Target, a pyridoxamine 5'-phosphate oxidase N-terminal domain-containing protein from Actinomycetes: MTSAQERFGSARVARLATVGSNPAGSNPVGSNTVESNTVGSETVPHLVPIVFALDSDGRTDAIYSCVDHKPKRTQRLRRLANIAANPAVSLLVDHYDDDWTALWWVRVDGRAAVVDADSPAGSTAIDVLAEKYAQYRTDRPDGPVIVVRDLRWHEWVARP

Starting design, a minibinder of 63 residues: GDAEFYEIVRSFLNEHGPDLLNPAKLAQAREDYRALKDDAYDPEDPVSEIEFRIILEDIAAQN

Modelled complex:
């Protein structure tokens, strides 16, 4: 595991960036949209915190995140709709310290898919999440799972 | 609601020590939880103790 993977994987929360359009049912102001049903005409970034785990065993690198929502609530998750429309994602973990020689950040870019918890990929992802978080061992999640692959790593580490 | 968040924080501090959180960290944890729920956030829904505890662990580890 590289230095970037060790730093990133040690965190519990990352900021997930997805790209998509305003969801249907947004409160549009005026007539700025193209007439017909052109839902994807406004491309917007979306940035939220997520709980995650890094699966890094040297051959298959992936990042997993699951959602803890009732099924009809999951339809409102913009990150899931964005990933379905555009799988390009970025994740950021940063470390701030008042001692600026201890600063660092790691960004990973990848391609995300959303899978069912009971699929082979989903079950694997949840097993990895449960290895990291005892909470998931006692109460196994059954909602959608975000799987990020094709990871490209970027880091900056302050020097003393 | 607020009562659920309070009980989870109380349980967390009983397990880990009373000095790990302060009002600013608690406010941050509540906002991170709300943001994590994305557009699906609804104050009438039960709080996910799992997700909120992981957020509390993350924030308590910050210097």
């Amino acid at each position: 595991m590289t230095s970037a993977q060790e730093r990133f994987g040690s965190a519990r929360v990352a900021r997930l960036a997805t790209v998509g359009s305003n969801p249907a049912g947004s409160n549009p102001v005026g007539s700025n949209t193209v007439e017909s049903n052109t839902v994807g005409s406004e491309t917007v970034p979306h940035l939220v915190p997520i709980v995650f785990a890094l699966d890094s065993d040297g051959r298959t690198d992936a990042i997993y995140s699951c959602v803890d929502h009732k099924p009809k609530r999951t339809q409102r998750l913009r990150r899931l709709a964005n990933i379905a429309a555009n799988p390009a994602v970025s994740l950021l973990v940063d470390h701030y310290d008042d001692d600026w020689t201890a600063l660092w950040w790691v960004r990973v870019d990848g391609r995300a898919a959303v899978v069912d918890a009971d699929s082979p990929a989903g079950s694997t992802a949840i097993d990895v999440l449960a290895e990291k978080y005892a909470q998931y061992r006692t109460d196994r999640p059954d909602g959608p799972v975000i799987v990020v692959r094709d990871l490209r790593w970027h880091e900056w580490v302050a020097r003393p | 609601g607020d009562a659920e968040f309070y009980e989870i924080v109380r349980s967390f501090l009983n397990e880990h020590g009373p000095d790990l959180l302060n009002p600013a960290k608690l406010a941050q944890a509540r906002e991170d939880y709300r943001a994590l729920k994305d557009d699906a956030y609804d104050p009438e829904d039960p709080v996910s103790e799992i997700e909120f505890r992981i957020i509390l662990e993350d924030i308590a580890a910050q210097n």

The site combines a nonpolar patch with a strongly charged surround. The target's Val13, Pro49, Ile50 and Val51, all on strands, offer surface to the binder's Ala35 and Leu36 in helix 2 and Ile54 and Asp58 in helix 3. Around them, the target's Arg12, Arg15, Arg73, Arg78 and Arg79 form salt bridges with acidic binder residues. The target's Asp68 accepts hydrogen bonds nearby, and its Tyr133, Gln135 and Tyr136 meet helix 3.

Every structure and outcome here comes from computation, and none from an assay. Each mutant is made from the working design, the best so far, and is compared with it.

## Mutant 1: position 3

Replacing the binder's Ala3 with Pro leaves the ranking about the same. The position lies at the start of helix 1, and neither residue makes a steady contact with the target. Proline is often tolerated in the first turn of a helix, where its missing amide hydrogen is not needed. Elsewhere, the binder's Asp58 gains a hydrogen bond to the backbone of target Val13, while its Asp38 loses some contact with target Leu77, Arg78 and Arg79. Ala3 stays.

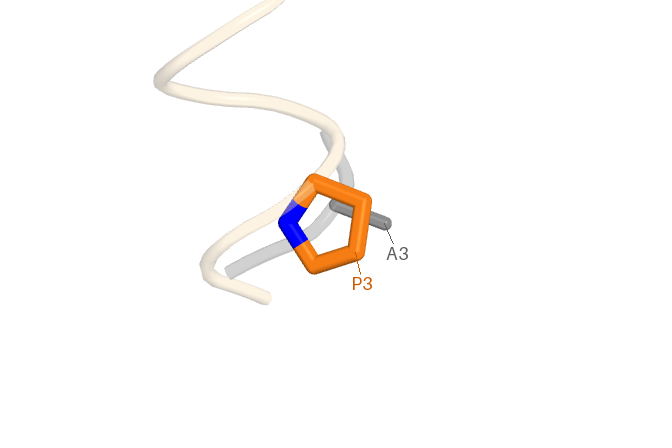
Ala3 to Pro, with the old side chain in gray and the new in orange; target residues, blue in these close-ups, are too distant to appear here. Only one of the repeated predictions is pictured each time, with dashes for its possible hydrogen bonds; the description keeps to bonds found in a majority of the models.

## Mutant 2: position 37

With Lys37 changed to Arg in helix 2, computed binding goes up. The lysine donates a hydrogen bond to the backbone of target Asp68. Arginine keeps that bond and also lies against target Pro71, plausibly because its flat guanidinium group offers more surface while remaining a good donor. The binder's Asp45 and Ser48 gain contacts with target Lys72 and Pro71, respectively, although its Asp39 loses a salt bridge to target Arg78. This mutant becomes the working design.

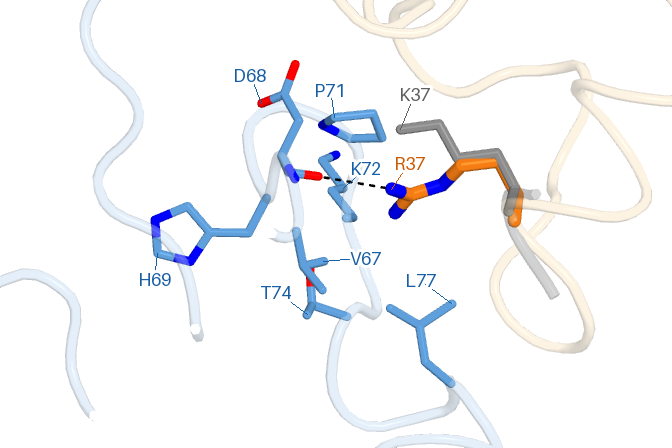
Lys37 to Arg, beside target Asp68, Pro71 and Lys72.

## Mutant 3: position 57

Glu57 to Leu, in helix 3, ranks far lower. The glutamate rests against target Arg12, forms a salt bridge with it and hydrogen-bonds to target Gln135. Leucine is similar in size but can make neither polar interaction, which probably explains the loss. The mutant has no reliable predicted placement on the target, so its own contacts cannot be read. Glu57 is retained.

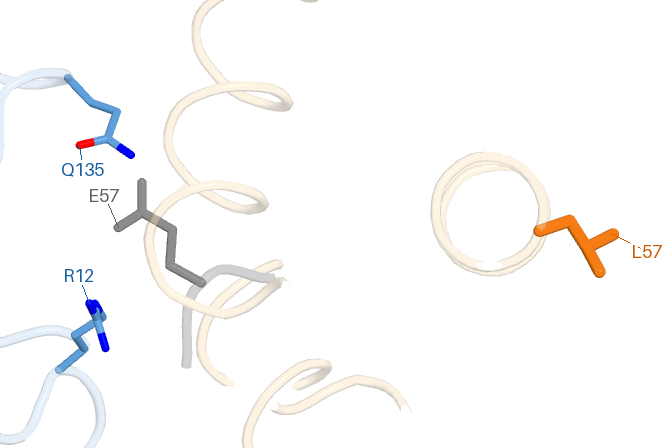
Leu in place of Glu57, overlaid on the earlier pose near target Arg12 and Gln135.

## Mutant 4: position 53

When Arg53 becomes Pro, computed binding goes down sharply. The arginine only grazes target Gln135, so there is little direct contact to lose, yet the binder no longer docks convincingly. The likelier cause is the backbone. Proline within helix 3 removes a helical hydrogen bond and may distort the segment that presents Ile50, Ile54 and Glu57 to the target. The replacement is discarded.

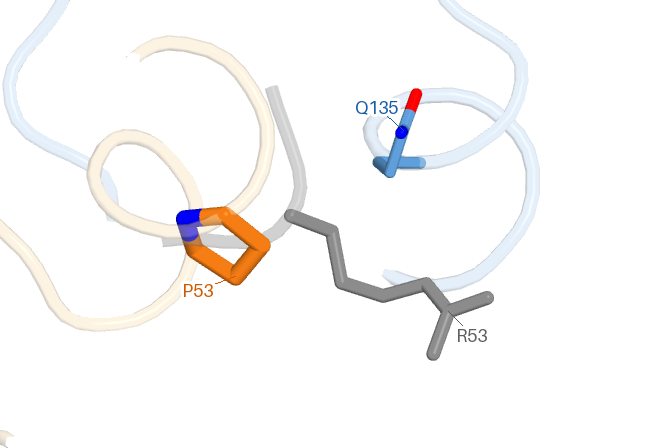
Arg53 to Pro, with target Gln135.

## Mutant 5: position 38

The replacement of Asp38 with Asn, in helix 2, ranks much lower. The aspartate sits against target His46, Leu77 and Arg78 and hydrogen-bonds to the backbone of Arg78. Asparagine instead bonds to target His46 and touches Val48. The binder's Asp39 regains its salt bridge to target Arg78, but its Asp45 loses the one to Arg73.

The two side chains have nearly the same shape, which points to charge: in this pose, a carboxylate seems better suited to the backbone amide and basic surroundings of target Arg78. The working design keeps Asp38.

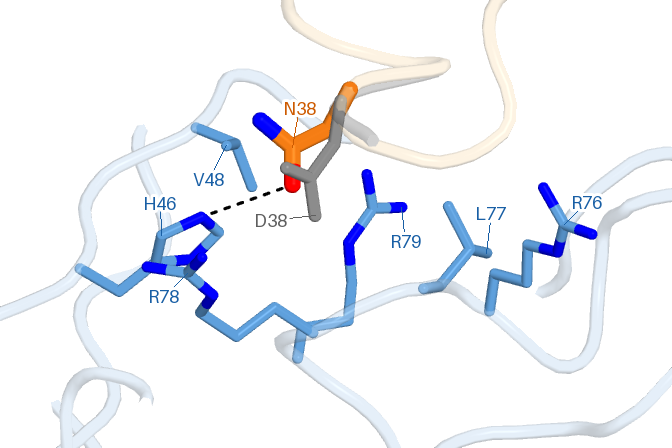
Asp38 to Asn, among target His46, Val48, Leu77, Arg78 and Arg79.

## Mutant 6: position 54

Changing Ile54 to Leu sends computed binding far down. From helix 3, the isoleucine nestles among target Arg12, Val51, Tyr133 and Tyr136. Leucine has the same atoms but branches one carbon farther from the backbone, and with it no dependable pose emerges. This part of the target appears to select for shape as well as hydrophobicity. Ile54 remains.

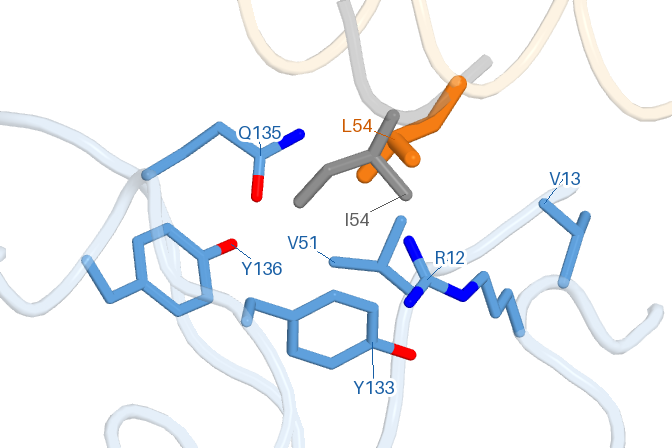
Ile54 to Leu, surrounded by target Arg12, Val13, Val51, Tyr133, Gln135 and Tyr136.

## Mutant 7: positions 39 and 53

Asp39 to Asn, together with Arg53 to Asn, ranks far lower. Asp39, in helix 2, lies against target Arg76 and Arg78, while Arg53 just brushes target Gln135. The placement of the mutant is too uncertain to show new contacts. Removing a negative charge beside arginines could be costly, and so could putting asparagine, a poor helix former, into helix 3. The two effects cannot be separated, and neither replacement is kept.

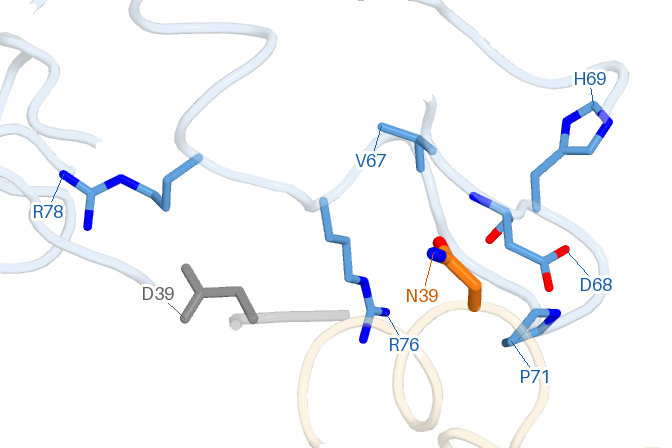
Asp39 to Asn, superimposed on the earlier pose near target Asp68, Arg76 and Arg78.

## Mutant 8: positions 42 and 57

Computed binding goes down steeply when Asp42 to Glu is combined with Glu57 to Leu. Asp42, in the loop between helices 2 and 3, forms a salt bridge with target Arg73, and glutamate would preserve its charge. Leu57 again removes the polar links to target Arg12 and Gln135, and the complex has no well-defined arrangement. Since Leu57 causes a large drop by itself, the result says little about Glu42. Both are dropped.

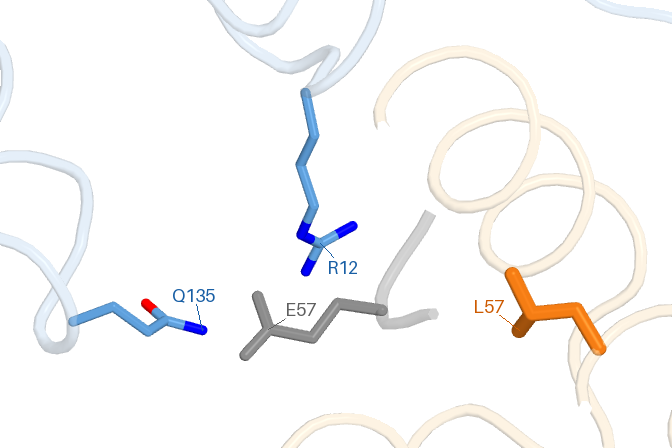
Glu57 to Leu in the double mutant, set on the earlier pose with target Arg12 and Gln135.

## Mutant 9: position 37

With Arg37 replaced by Phe, the design ranks far lower. An aromatic ring could in principle cover target Pro71, as arginine does, but it cannot donate a hydrogen bond to the backbone of target Asp68. The prediction fails to settle on a binding pose. Lysine and arginine both make that bond, suggesting that a flexible, positively charged donor matters here more than flat surface. Arg37 stays.

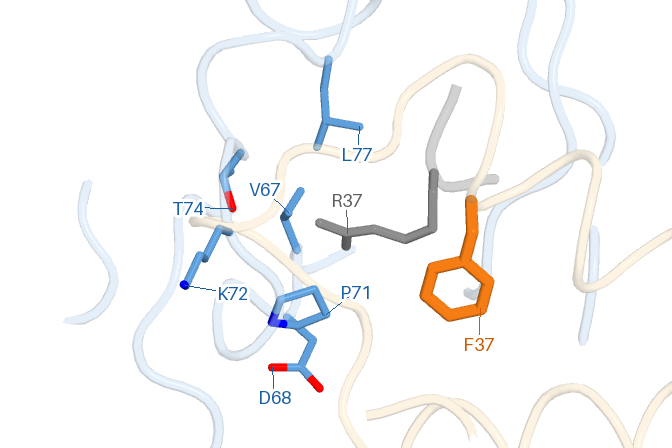
Arg37 to Phe, overlaid on the earlier pose beside target Asp68, Pro71 and Lys72.

## Mutant 10: position 40

Ala40 to Pro leaves computed binding essentially unchanged. The alanine, in the loop after helix 2, touches target Arg73 and Leu77. Proline only skims target Arg76 and Arg78, and the binder shifts on the site. Its Asp38 gains hydrogen bonds to the backbone of target Arg78 and Arg79, and its Asp32 reaches target Pro49. In exchange, its Arg37 lets go of target Asp68 and Pro71, and its Leu36 leaves target Ile50. The gains and losses seem to balance, and the working design keeps Ala40.

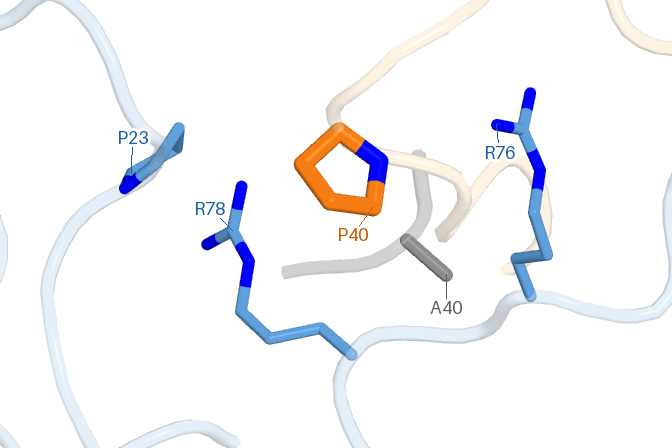
Ala40 to Pro, with the old binder laid onto the new pose near target Pro23, Arg76 and Arg78.

## Mutant 11: positions 51 and 57

The pairing of Glu51 to Val with Glu57 to Leu ranks much lower. The binder's Glu51, in helix 3, hydrogen-bonds to the backbone of target Asp68 but also lies close to that residue's negative charge. Valine would remove both the bond and the repulsion. No trustworthy pose is found, as with every mutant so far that carries Leu57, so the effect of Val51 in the binder remains unknown. Both glutamates stay.

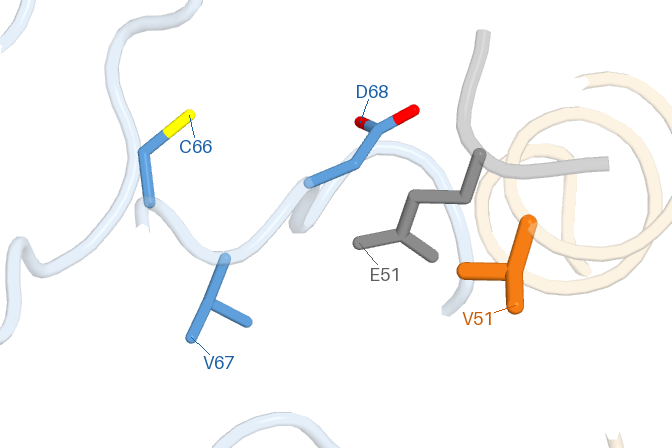
Glu51 to Val, placed on the earlier pose beside target Cys66, Val67 and Asp68.

## Mutant 12: position 45

Replacing Asp45 with Trp makes computed binding go up. The aspartate, in the binder's loop, touches target Lys72, hydrogen-bonds to its backbone and forms a salt bridge with Arg73. Tryptophan gives up these polar bonds and lies against target Pro71 and Lys72, whose ring and long carbon chain suit an indole.

The pose also shifts. The binder's Asp39 gains a hydrogen bond to target His46, the backbone of its Asp38 bonds to target Arg78, and its Asp32 meets target Pro49. Its Arg37 loses the bond to target Asp68, and its Leu36 parts from target Ile50 and Arg79. The improvement may therefore reflect the new seating as much as the indole's own contacts. This mutant is the new working design.

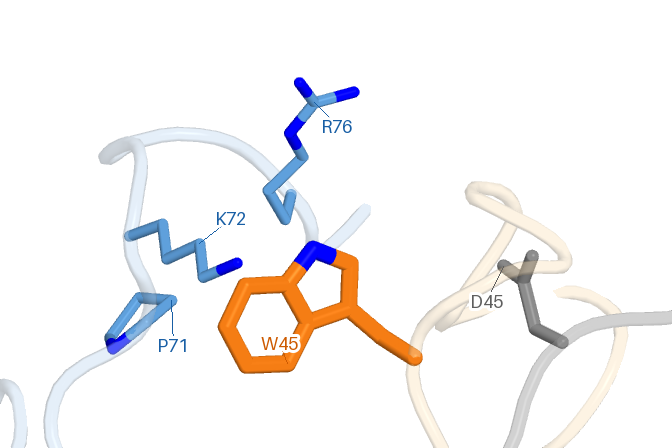
Asp45 to Trp, with the old binder laid onto the new pose near target Pro71, Lys72 and Arg76.

## Mutant 13: position 38

Asp38 to Glu ranks about level with the working design. In the shifted pose, residue 38 hydrogen-bonds to target Arg78 through its own backbone, and glutamate does the same. A bond made by the main chain should be largely indifferent to an extra methylene in the side chain. Asp38 is retained.

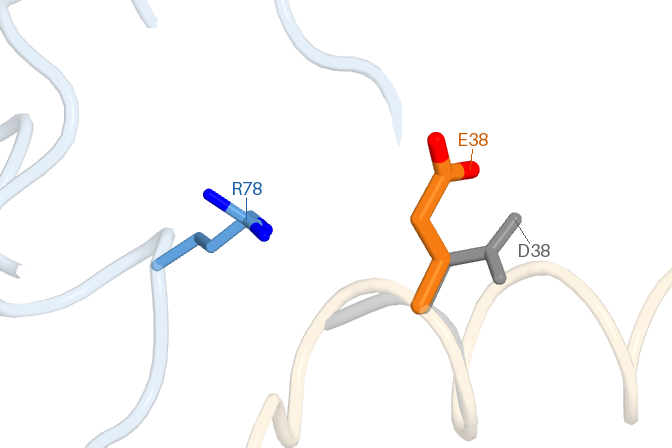
Asp38 to Glu, next to target Arg78.

## Mutant 14: position 39

When Asp39 becomes Leu, computed binding goes down by a wide margin. The aspartate now sits among target Val48, Leu77 and Arg79. It hydrogen-bonds to His46 and to the backbone of Arg78 and Arg79, and forms a salt bridge with Arg79. Leucine makes only glancing contact with target Arg76, Leu77 and Arg78, and the binder's Asp38 loses its backbone bond as well.

New contacts from the binder's Trp45 to target Leu77 and from its Glu51 to the backbone of target Val51 do not compensate. This niche of hydrogen-bond donors and positive charge appears to call for a carboxylate. Asp39 stays.

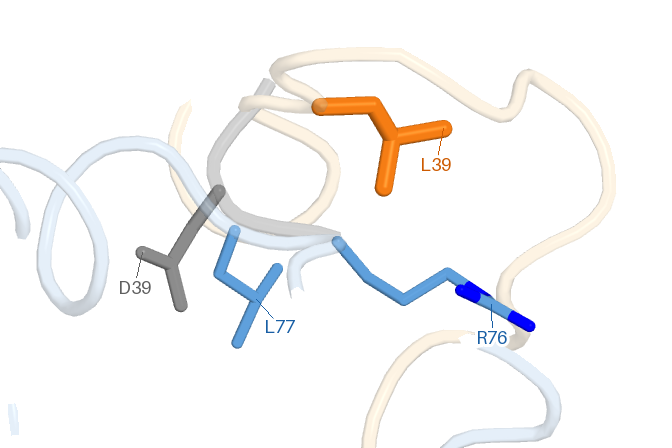
Asp39 to Leu, with the old binder laid onto the new pose beside target Arg76 and Leu77.

## Mutant 15: positions 40 and 41

Ala40 to Val, together with Tyr41 to Ile, ranks higher. Both positions lie in the loop after helix 2. Alanine hardly reaches target Arg76 and Leu77, whereas valine rests against Leu77. Tyrosine touches target Arg78, whereas isoleucine lies along Arg76, Leu77 and Arg78 and forms a backbone-to-backbone hydrogen bond with Arg76.

Beta-branched residues favor an extended backbone, which may help the loop align with this stretch of the target while covering Leu77. Neither replacement is tested alone, so the credit belongs to the pair. Both enter the working design.

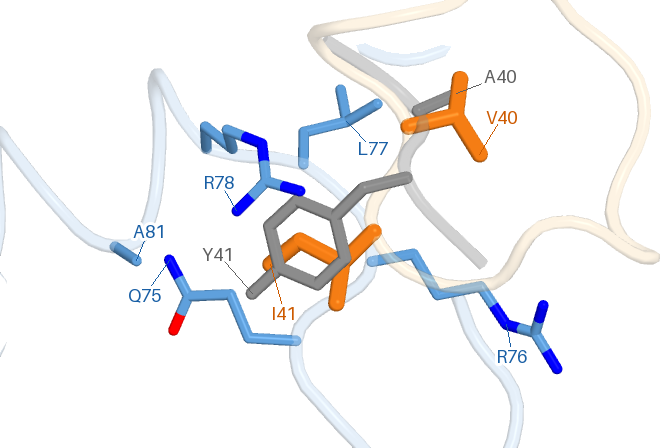
Ala40 to Val and Tyr41 to Ile, alongside target Gln75, Arg76, Leu77 and Arg78.

## Mutant 16: position 38

Asp38 to Asn, made in the current working design, has no appreciable effect on the ranking. Either residue bonds to target Arg78 through its backbone. The same replacement is very costly in mutant 5, where the side chain of Asp38 is engaged with the target. Since the shift in pose, Asp39 has occupied that niche, which probably explains why the charge at position 38 is now dispensable. Asp38 is left in place.

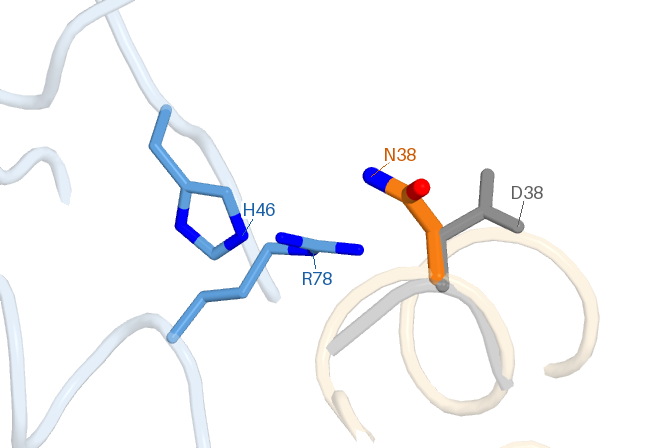
Asp38 to Asn, near target His46 and Arg78.

## Mutant 17: position 45

With Trp45 cut back to Ala, computed binding holds about steady. The tryptophan touches target Lys72, while alanine makes no lasting contact. The indole thus seems to add little in this background. The gain in mutant 12 may owe more to removing the aspartate and reseating the binder, or Val40 and Ile41 may since have made the ring redundant. Trp45 is carried forward.

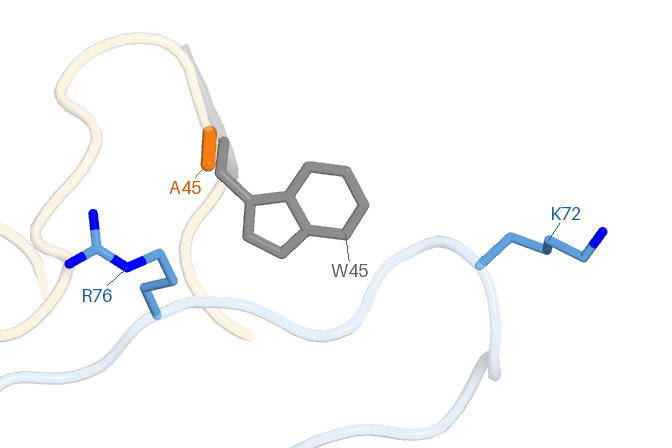
Trp45 to Ala, with target Lys72 and Arg76.

## Mutant 18: positions 35 and 55

Ala35 to Trp, combined with Ile55 to Asp, ranks far lower. Ala35 in helix 2 and Ile55 in helix 3 both rest on target Pro49, and Ile55 also touches target Val13. The mutant cannot be placed with any certainty. Tryptophan may be too large for the space that alanine fills, and aspartate would press a charge against nonpolar surface. Either could account for the loss, and neither is adopted.

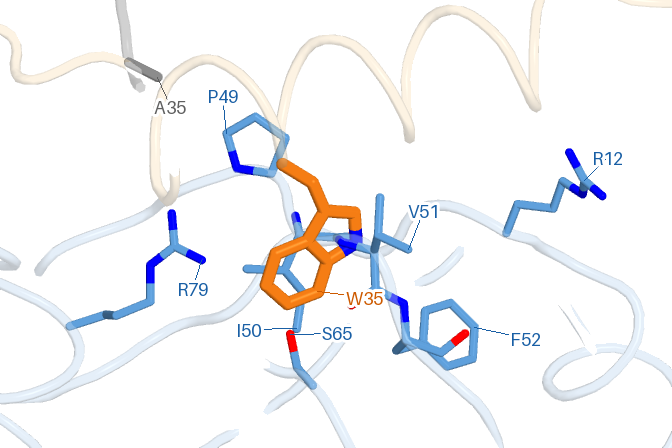
Ala35 to Trp, superimposed on the earlier pose among target Pro49, Ile50, Val51 and Arg79.

## Mutant 19: position 32

Changing Asp32 to Asn leaves the design ranked about where it was. The aspartate, in helix 2, forms a salt bridge with target Arg15 and touches target Pro49. Asparagine keeps the Pro49 contact and meets Arg15 with a neutral hydrogen bond, which appears to be enough. Asp32 remains.

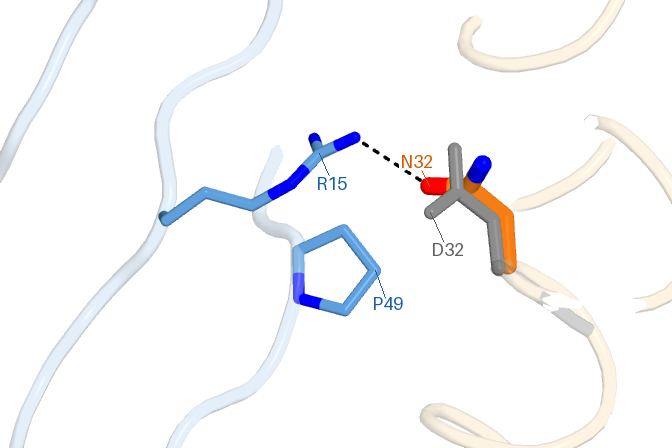
Asp32 to Asn, beside target Arg15 and Pro49.

## The final design and what the site favors

The best design overall is mutant 15, which carries Lys37 to Arg, Ala40 to Val, Tyr41 to Ile and Asp45 to Trp. It ranks far higher than the starting design, and its interface is predicted with confidence.

Final sequence: GDAEFYEIVRSFLNEHGPDLLNPAKLAQAREDYRALRDDVIDPEWPVSEIEFRIILEDIAAQN

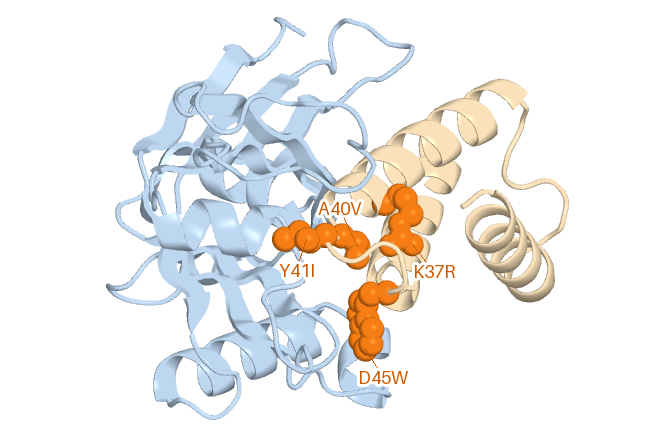
The final complex, with the target in pale blue, the binder in pale orange and the side chains that differ from the start as orange spheres.

The predictions favor a binder that places a carboxylate among target His46, Arg78 and Arg79. Asp39 fills this role in the final pose, and Glu51 adds a salt bridge to target Arg79. They also favor Glu57 facing target Arg12 and Gln135. Between these polar anchors, the binder's Ala35, Leu36 and Ile55 cover target Pro49, and its Ile54 fits against target Val51 and Tyr133. In the loop, the branched pair Val40 and Ile41 suits the target's stretch from Arg76 to Arg78.

Other positions are more permissive in the final pose. Position 32 accepts Asp or Asn, position 38 accepts Asp, Glu or Asn, and position 45 accepts Trp or Ala. Position 37 favors Arg over Lys or Phe in the earlier pose, but makes no steady contact in the final one.

The predictions argue against leucine in place of Asp39, Glu57 or Ile54, against proline at position 53 within helix 3, and against combining bulk at position 35 with charge at position 55. Above all, they favor keeping a negative charge on whichever binder residue occupies the niche beside target Arg78, and that residue can change when the pose shifts.